Designing a minibinder against an HPt domain-containing protein from Lunatimonas

The binder covers a mostly helical surface on an HPt domain-containing protein from Lunatimonas, where a patch of hydrophobic side chains is bordered by charged ones, including an acidic loop. The binder has 67 residues and meets this surface with two helices and the loop between them. All structures and outcomes here are computed predictions, not measurements.

Target sequence: MESIGRHIDYDKVEEMVEGDEEFRTQLFQAIQVAIRELQDTYAKGIMLKDMDMIRQARHKIKPTLFLFGLETLNRTLSDGKRLMSAGGMDQDFSDHLRSFMGVINELQEELEKFV

Starting binder sequence: MSEIEKAIKFLEKRADRIEKILDLVKEYRDDDDDDTDAFADVLKFLLRISKPGLKSLKEARKELKKK

Computed backbone of the complex, before any changes:
């Protein structure tokens, strides 16, 4: 039984690529680069307590979140935004980072099936 | 000839789709003209590297039509 993707809305992907298999691979590779950038800058921003870096990381990934229906990642980032808005950067973000990295790892594994 | 025309059409369609996606990226951003995000940069690169191949195919088509 072939697995169904848990993070990516493949109907949205097909609307963009319209059967172009090489472009589909290229599009997934572009998403991989964006996700790696998010992973690096978001975690670094939290470790440095740099709210501007965190905001920019969320801002930069926003088109990818909506274009490809990345609902779980979007919710995870929204949860982080809520925590930071309510309590500032002097909180313990270990549980949030664990959740974030788990979602990132699952998404990266899903993307690797197609590249 | 027919294969060259198919290749040109296919590559032009892909380029058009990339440009449409880049337009959507701009719609989801709050900034006027910030195109530095990694996703957009990869797509712009893909668009840029496709131009020499498309140009070569169009030149080949033109040469075949002269005969």
């Amino acid at each position: 039984m072939e697995s169904i993707g848990r993070h990516i809305d493949y109907d949205k992907v097909e609307e963009m690529v319209e059967g172009d298999e090489e472009f589909r691979t290229q599009l997934f590779q572009a998403i991989q680069v964006a996700i790696r950038e998010l992973q690096d800058t978001y975690a670094k921003g939290i470790m440095l307590k740099d709210m501007d870096m965190i905001r920019q990381a969320r801002h930069k990934i926003k088109p990818t979140l909506f274009l490809f229906g990345l609902e779980t990642l979007n919710r995870t980032l929204s949860d982080g935004k809520r925590l930071m808005s309510a309590g500032g950067m002097d909180q313990d973000f270990s549980d949030h980072l664990r959740s974030f990295m788990g979602v990132i790892n699952e998404l990266q594994e899903e993307l690797e099936k197609f590249v | 000839m027919s294969e060259i025309e198919k290749a040109i059409k296919f590559l032009e369609k892909r380029a058009d789709r990339i440009e449409k996606i880049l337009d959507l990226v701009k719609e989801y951003r709050d900034d006027d003209d910030d195109d530095t995000d990694a996703f957009a940069d990869v797509l712009k690169f893909l668009l840029r590297i496709s131009k020499p191949g498309l140009k070569s195919l169009k030149e080949a088509r033109k040469e075949l039509k002269k005969k």

At the start, the binder's first helix pairs K13 and R17 with target E18, and R14 with target D20 and E22. Further along, binder I21 lies against target M16 and F23, and binder Y28 against target P63, F66 and L67. From the second helix, F39 reaches target L27, A30, I31 and F68. Each variant is made from the incumbent, the best design up to that point.

With R to Q at position 14 and Y to F at position 28, the modelled interaction gets weaker. Glutamine lacks the charge that binder R14 offers to target D20 and E22, while phenylalanine keeps the ring of binder Y28 but drops its hydroxyl. Either loss could matter, and the variant cannot be placed reliably on the target.

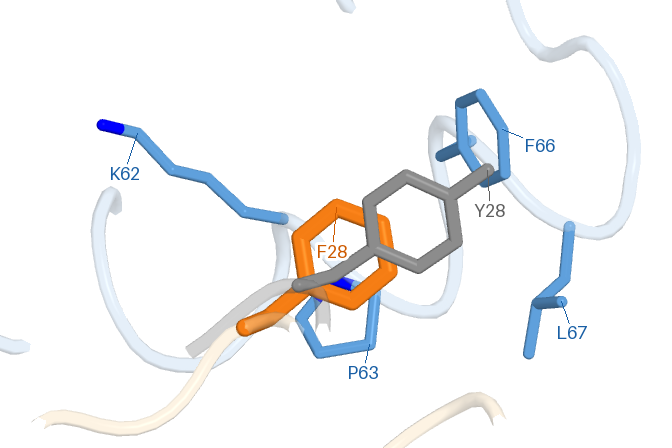
Y to F at position 28, with the old side chain in gray, the new one in orange, and target K62, P63, F66 and L67 in blue. Here and below, any dashes link polar atoms that lie close in one sampled model; the text counts only contacts that most of the models share.

R to T at position 29 and A to R at position 38 weaken the modelled interaction. Binder position 29, in the loop, only grazes target H59 and P63 either way. On the second helix, R38 keeps alanine's contacts with target V33 and E37 and adds a salt bridge to E37. However, binder R14 loses its packing against target E22, and binder Y28 leaves target L67, so the new charge pair may come at the expense of fit elsewhere.

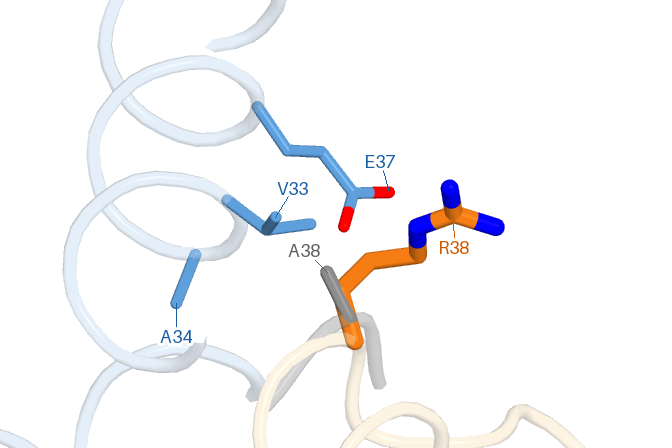
A to R at position 38, beside target V33, A34 and E37.

A variant combines I to T at position 18, L to V at position 24 and D to S at position 37, and the modelled interaction gets stronger. Binder T18 still touches target F23, and the shorter V24 meets target F66 as well as L67. In the loop, binder S37 stays against target K60. Binder I21 gains target L27 as binder F39 loses it, and binder Y28 trades its contact with target L67 for a backbone hydrogen bond to target H59. Smaller side chains may let the first helix settle differently, though no single mutation can be credited. This variant becomes the incumbent.

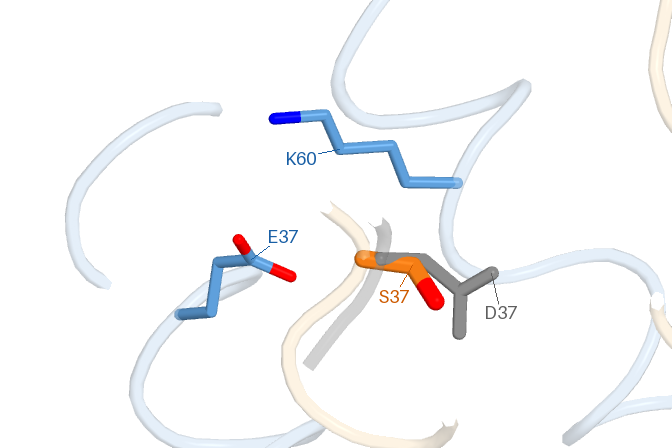
D to S at position 37, with target E37 and K60.

R to K at position 14, A to L at position 38 and V to P at position 42 make the modelled interaction much weaker, leaving no dependable pose. Lysine keeps the charge but may not span target D20 and E22 as arginine does. Leucine adds bulk beside target V33 and E37, and proline probably distorts the second helix where valine rests on target A30 and V33.

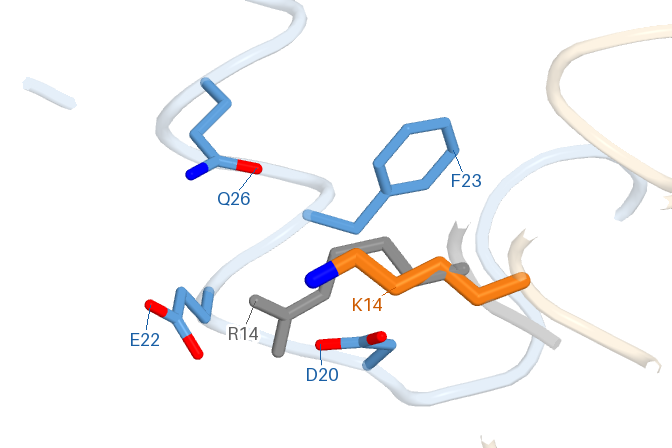
R to K at position 14, near target D20, E22, F23 and Q26.

After F to W at position 10, V to L at position 25 and R to L at position 29, the modelled interaction is far weaker. In the incumbent, F10 lies against target D20, V25 lies against target P63, and R29 brushes target H59. The larger residues at binder positions 10 and 25 may crowd the interface, but the variant's placement is too uncertain to tell.

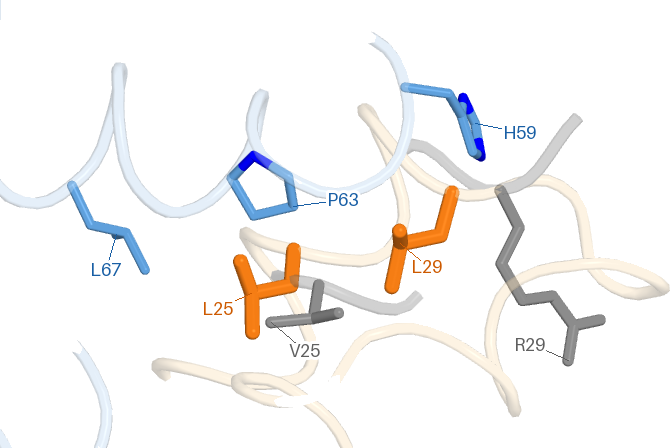
V to L at position 25 and R to L at position 29, with target H59, P63 and L67.

Pairing L to I at position 46 with K to Q at position 67 gives a weaker modelled interaction. Binder I46 keeps the contact with target Q26, and the binder's terminal residue has no stable partner in either form. Binder F39 shifts from target I31 to A34, and binder L43 loses target A30. Isoleucine branches close to the backbone, which may nudge the second helix.

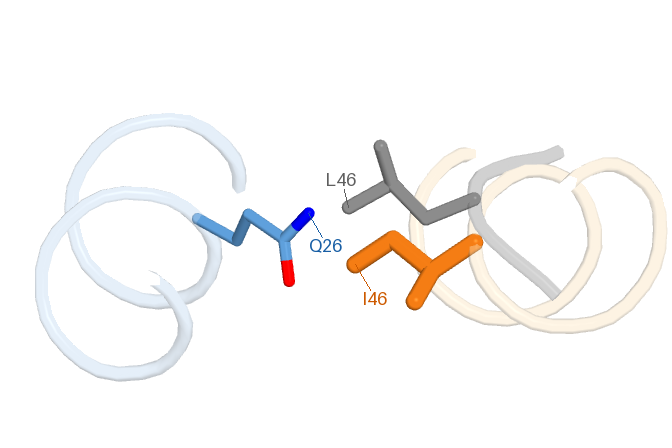
L to I at position 46, next to target Q26.

F to T at position 10 and R to S at position 17 strengthen the modelled interaction. Binder T10 only skims target D20. Binder S17 gives up arginine's salt bridge to target E18, but stays against target F23 and hydrogen bonds to the backbone of target M16. Binder K13 now packs against target E18, while binder T18 and I21 lose target F23. Small polar residues may fit better beside the acidic loop, with binder K13 and R14 supplying enough charge. Both mutations pass into the incumbent.

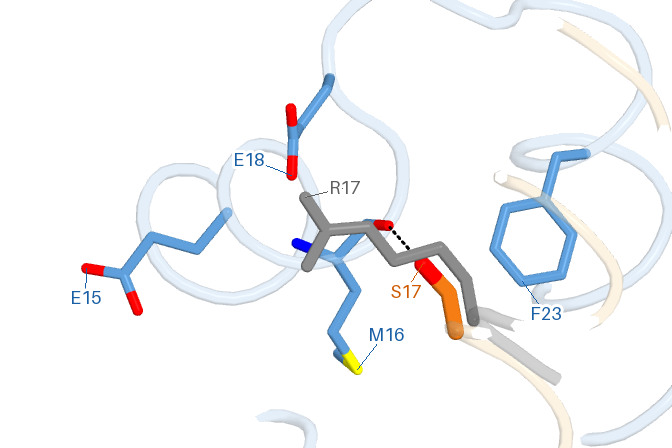
R to S at position 17, with target E15, M16, E18 and F23.

With V to A at position 25, Y to L at position 28 and S to A at position 56, the modelled interaction weakens sharply and the binder has no clear placement. Binder S56 makes no lasting target contact. The likelier cause is the shrinking of binder V25 and Y28, which both cover target P63, with the tyrosine also reaching target K62 and F66.

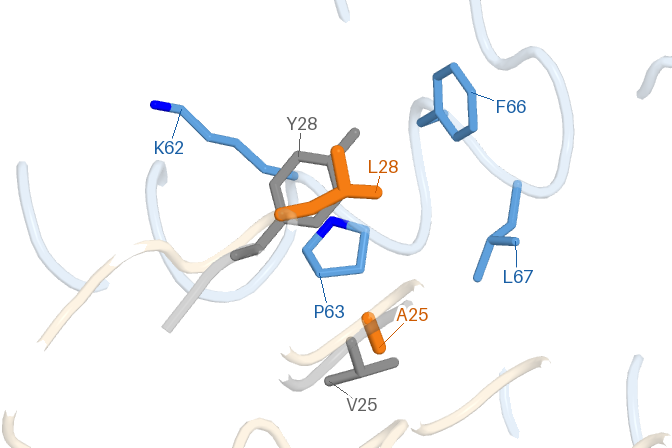
Y to L at position 28 and V to A at position 25, beside target K62, P63, F66 and L67.

A to Y at position 38, F to Y at position 39 and V to K at position 42 leave the modelled interaction much weaker. The incumbent's F39 sits among target A30, I31, A34, L67 and F68, with binder A38 and V42 against target V33. No trustworthy pose emerges, but a bulky ring, an added hydroxyl and a charge plausibly suit this largely nonpolar patch poorly.

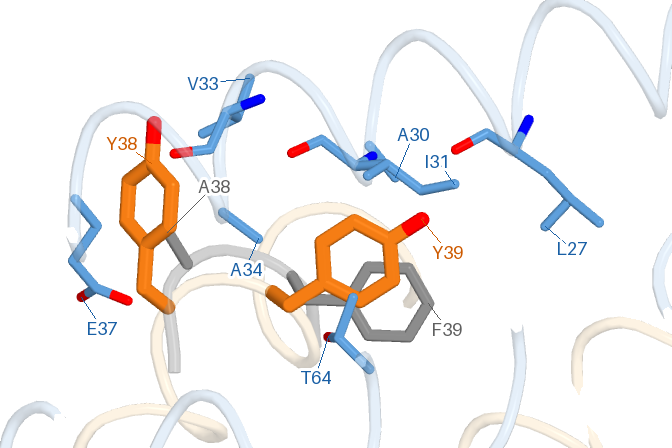
F to Y at position 39 and A to Y at position 38, laid onto the earlier design's pose near target A30, I31, V33, A34 and E37.

The variant with K to G at position 13, Y to I at position 28 and L to E at position 46 has a far weaker modelled interaction, and its contacts cannot be assigned. Glycine removes the side chain that pairs with target E18 and tends to loosen helices. Isoleucine offers no ring to target P63 and F66, and glutamate puts a charge where leucine leans on target Q26.

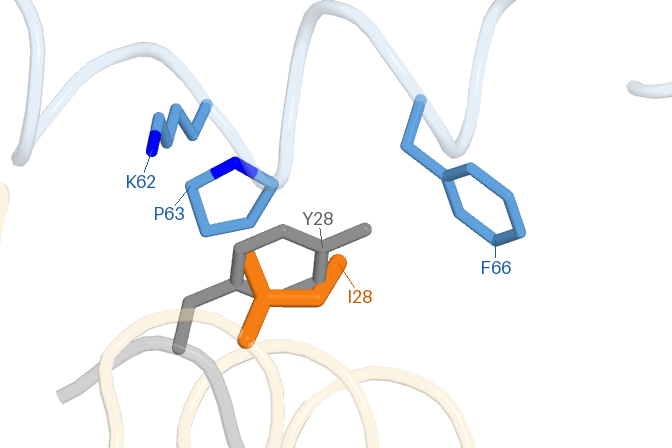
Y to I at position 28, with target K62, P63 and F66.

V to L at position 24 and L to M at position 46 make the modelled interaction weaker. Restoring binder L24 keeps target L67 but gives up F66, while binder M46 reaches target F23 in addition to Q26. The result fits a preference for valine at position 24, although methionine's flexibility could also carry a cost.

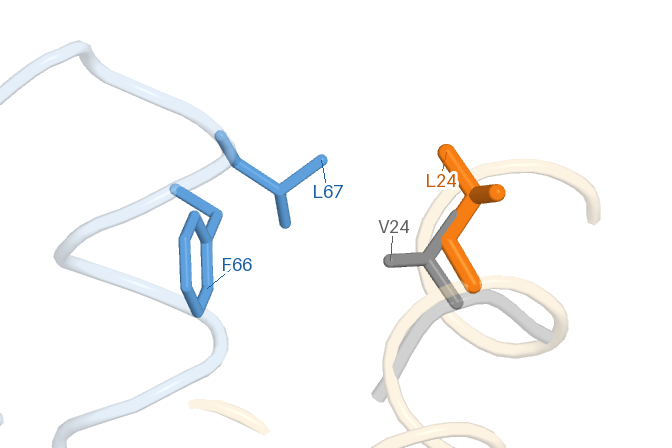
V to L at position 24, beside target F66 and L67.

When Y to F at position 28 joins F to Y at position 39 and V to L at position 42, the modelled interaction gets much weaker, with no reliable pose. These conservative-looking mutations remove a hydroxyl from the ring on target P63, add one near target F68, and enlarge the side chain facing target A30 and V33. At least one of these sites appears to need a close match.

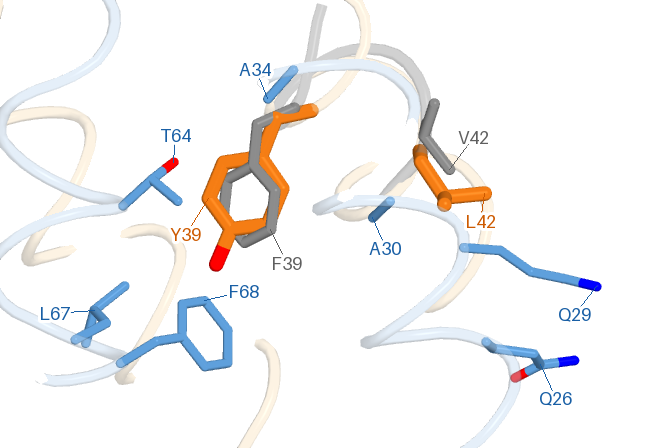
F to Y at position 39 and V to L at position 42, near target Q26, A30, A34, L67 and F68.

D to S at position 33 and F to E at position 39 greatly weaken the modelled interaction and leave the binder's position unresolved. Binder D33, in the loop, has only a glancing contact with target Q56. Position 39 is the stronger suspect, since burying a carboxylate among target A30, I31, L67 and F68 should be costly.

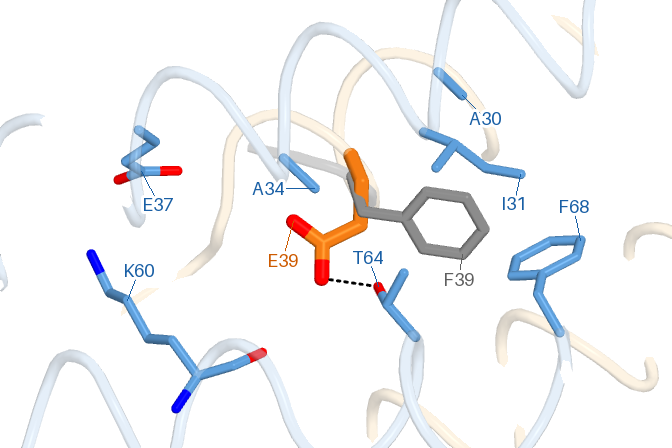
F to E at position 39, with target A30, I31, A34, T64 and F68.

Following Y to L at position 28 and A to G at position 38, the modelled interaction is much weaker. Binder L28 still touches target P63 and F66 but loses target K62 and the backbone hydrogen bond to H59. Binder G38 keeps its backbone hydrogen bond to target E37 but no longer packs against V33 or E37. A new contact between binder L43 and target L27 apparently cannot make up for thinner packing on both helices.

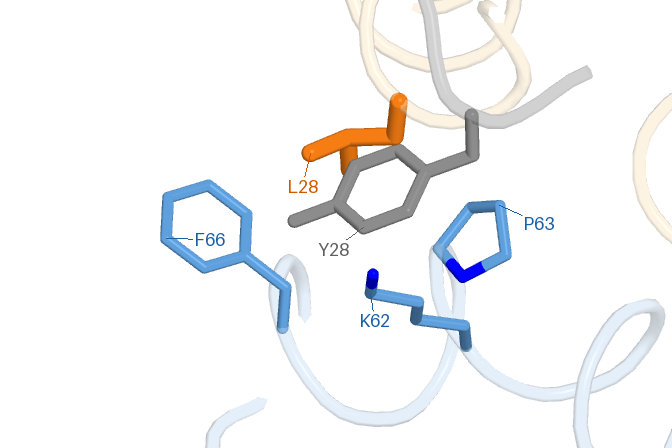
Y to L at position 28, next to target K62, P63 and F66.

R to F at position 14, Y to A at position 28 and T to E at position 36 yield a far weaker modelled interaction, without a credible pose. Phenylalanine cannot form salt bridges with target D20 and E22, and alanine is probably too short to cover target K62, P63 and F66. Binder T36 only brushes target E37 and K60, so its part is less clear.

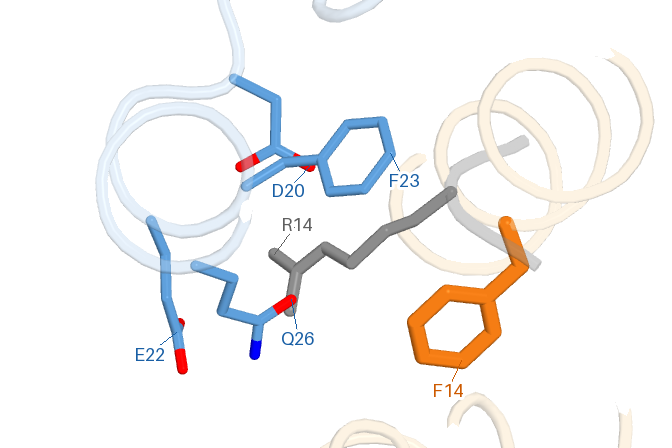
R to F at position 14, laid onto the earlier design's pose beside target D20, E22, F23 and Q26.

With F to E at position 45, G to D at position 53 and K to Q at position 67, the modelled interaction grows stronger. None of these binder positions touches the target consistently before or after, and binder F39 loses target I31, so the contacts do not explain the gain. Replacing a possibly exposed phenylalanine and a flexible glycine may favor the second helix itself. The variant takes over as incumbent.

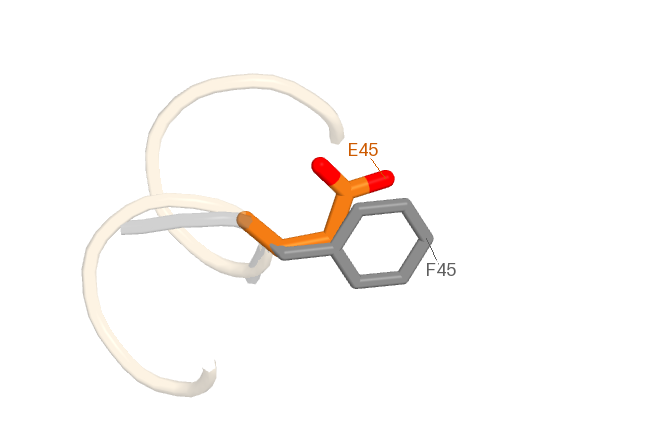
F to E at position 45, with no target residue close enough to be drawn.

Y to F at position 28, A to S at position 38 and F to Y at position 39 make the modelled interaction much weaker, and the pose is uncertain. The ring on target P63 loses its hydroxyl, while hydroxyls appear beside target E37 and in the nonpolar site formed by target A30, A34, L67 and F68. Burying a polar group without a partner could explain this, but the mutations' effects cannot be separated.

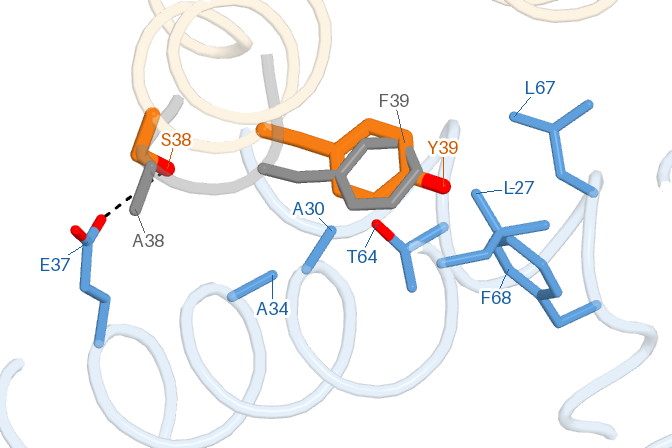
F to Y at position 39 and A to S at position 38, with target A30, A34, E37, L67 and F68.

The best design overall is the incumbent carrying T10, S17, T18, V24, S37, E45, D53 and Q67. Its modelled interaction is much stronger than that of the starting design, and its interface is predicted with confidence.

Final binder sequence: MSEIEKAIKTLEKRADSTEKILDVVKEYRDDDDDDTSAFADVLKELLRISKPDLKSLKEARKELKKQ

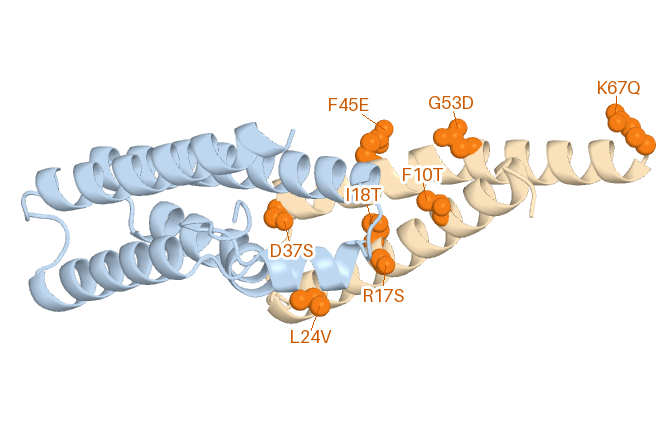
The whole final complex, with the target in pale blue, the binder in pale orange, and side chains that differ from the start as orange spheres.

Against this target, the predictions favor two aromatic anchors: binder Y28 over target K62, P63 and F66, and binder F39 among target A30, A34, L67 and F68. Every variant that alters either has a weaker modelled interaction, though always alongside other mutations. Aliphatic residues fill in around them. On the first helix, I21 meets target M16 and L27, V24 meets target F66 and L67, and V25 meets target P63. On the second, a small A38 sits against target E37, V42 against target A30 and V33, and L46 against target Q26.

At the edges, the predictions favor complementary charges, with binder K13 facing target E18, binder R14 facing target D20 and E22, and binder D35 facing target K60. Small polar residues suit binder positions 10, 17, 18 and 37, and an extra salt bridge does not guarantee a predicted gain. The modelled outcomes argue against trimming the tyrosine at position 28, adding polarity at 39, enlarging 25, 38 or 42, replacing the arginine at 14, and putting glycine or proline on the helical faces that meet the target.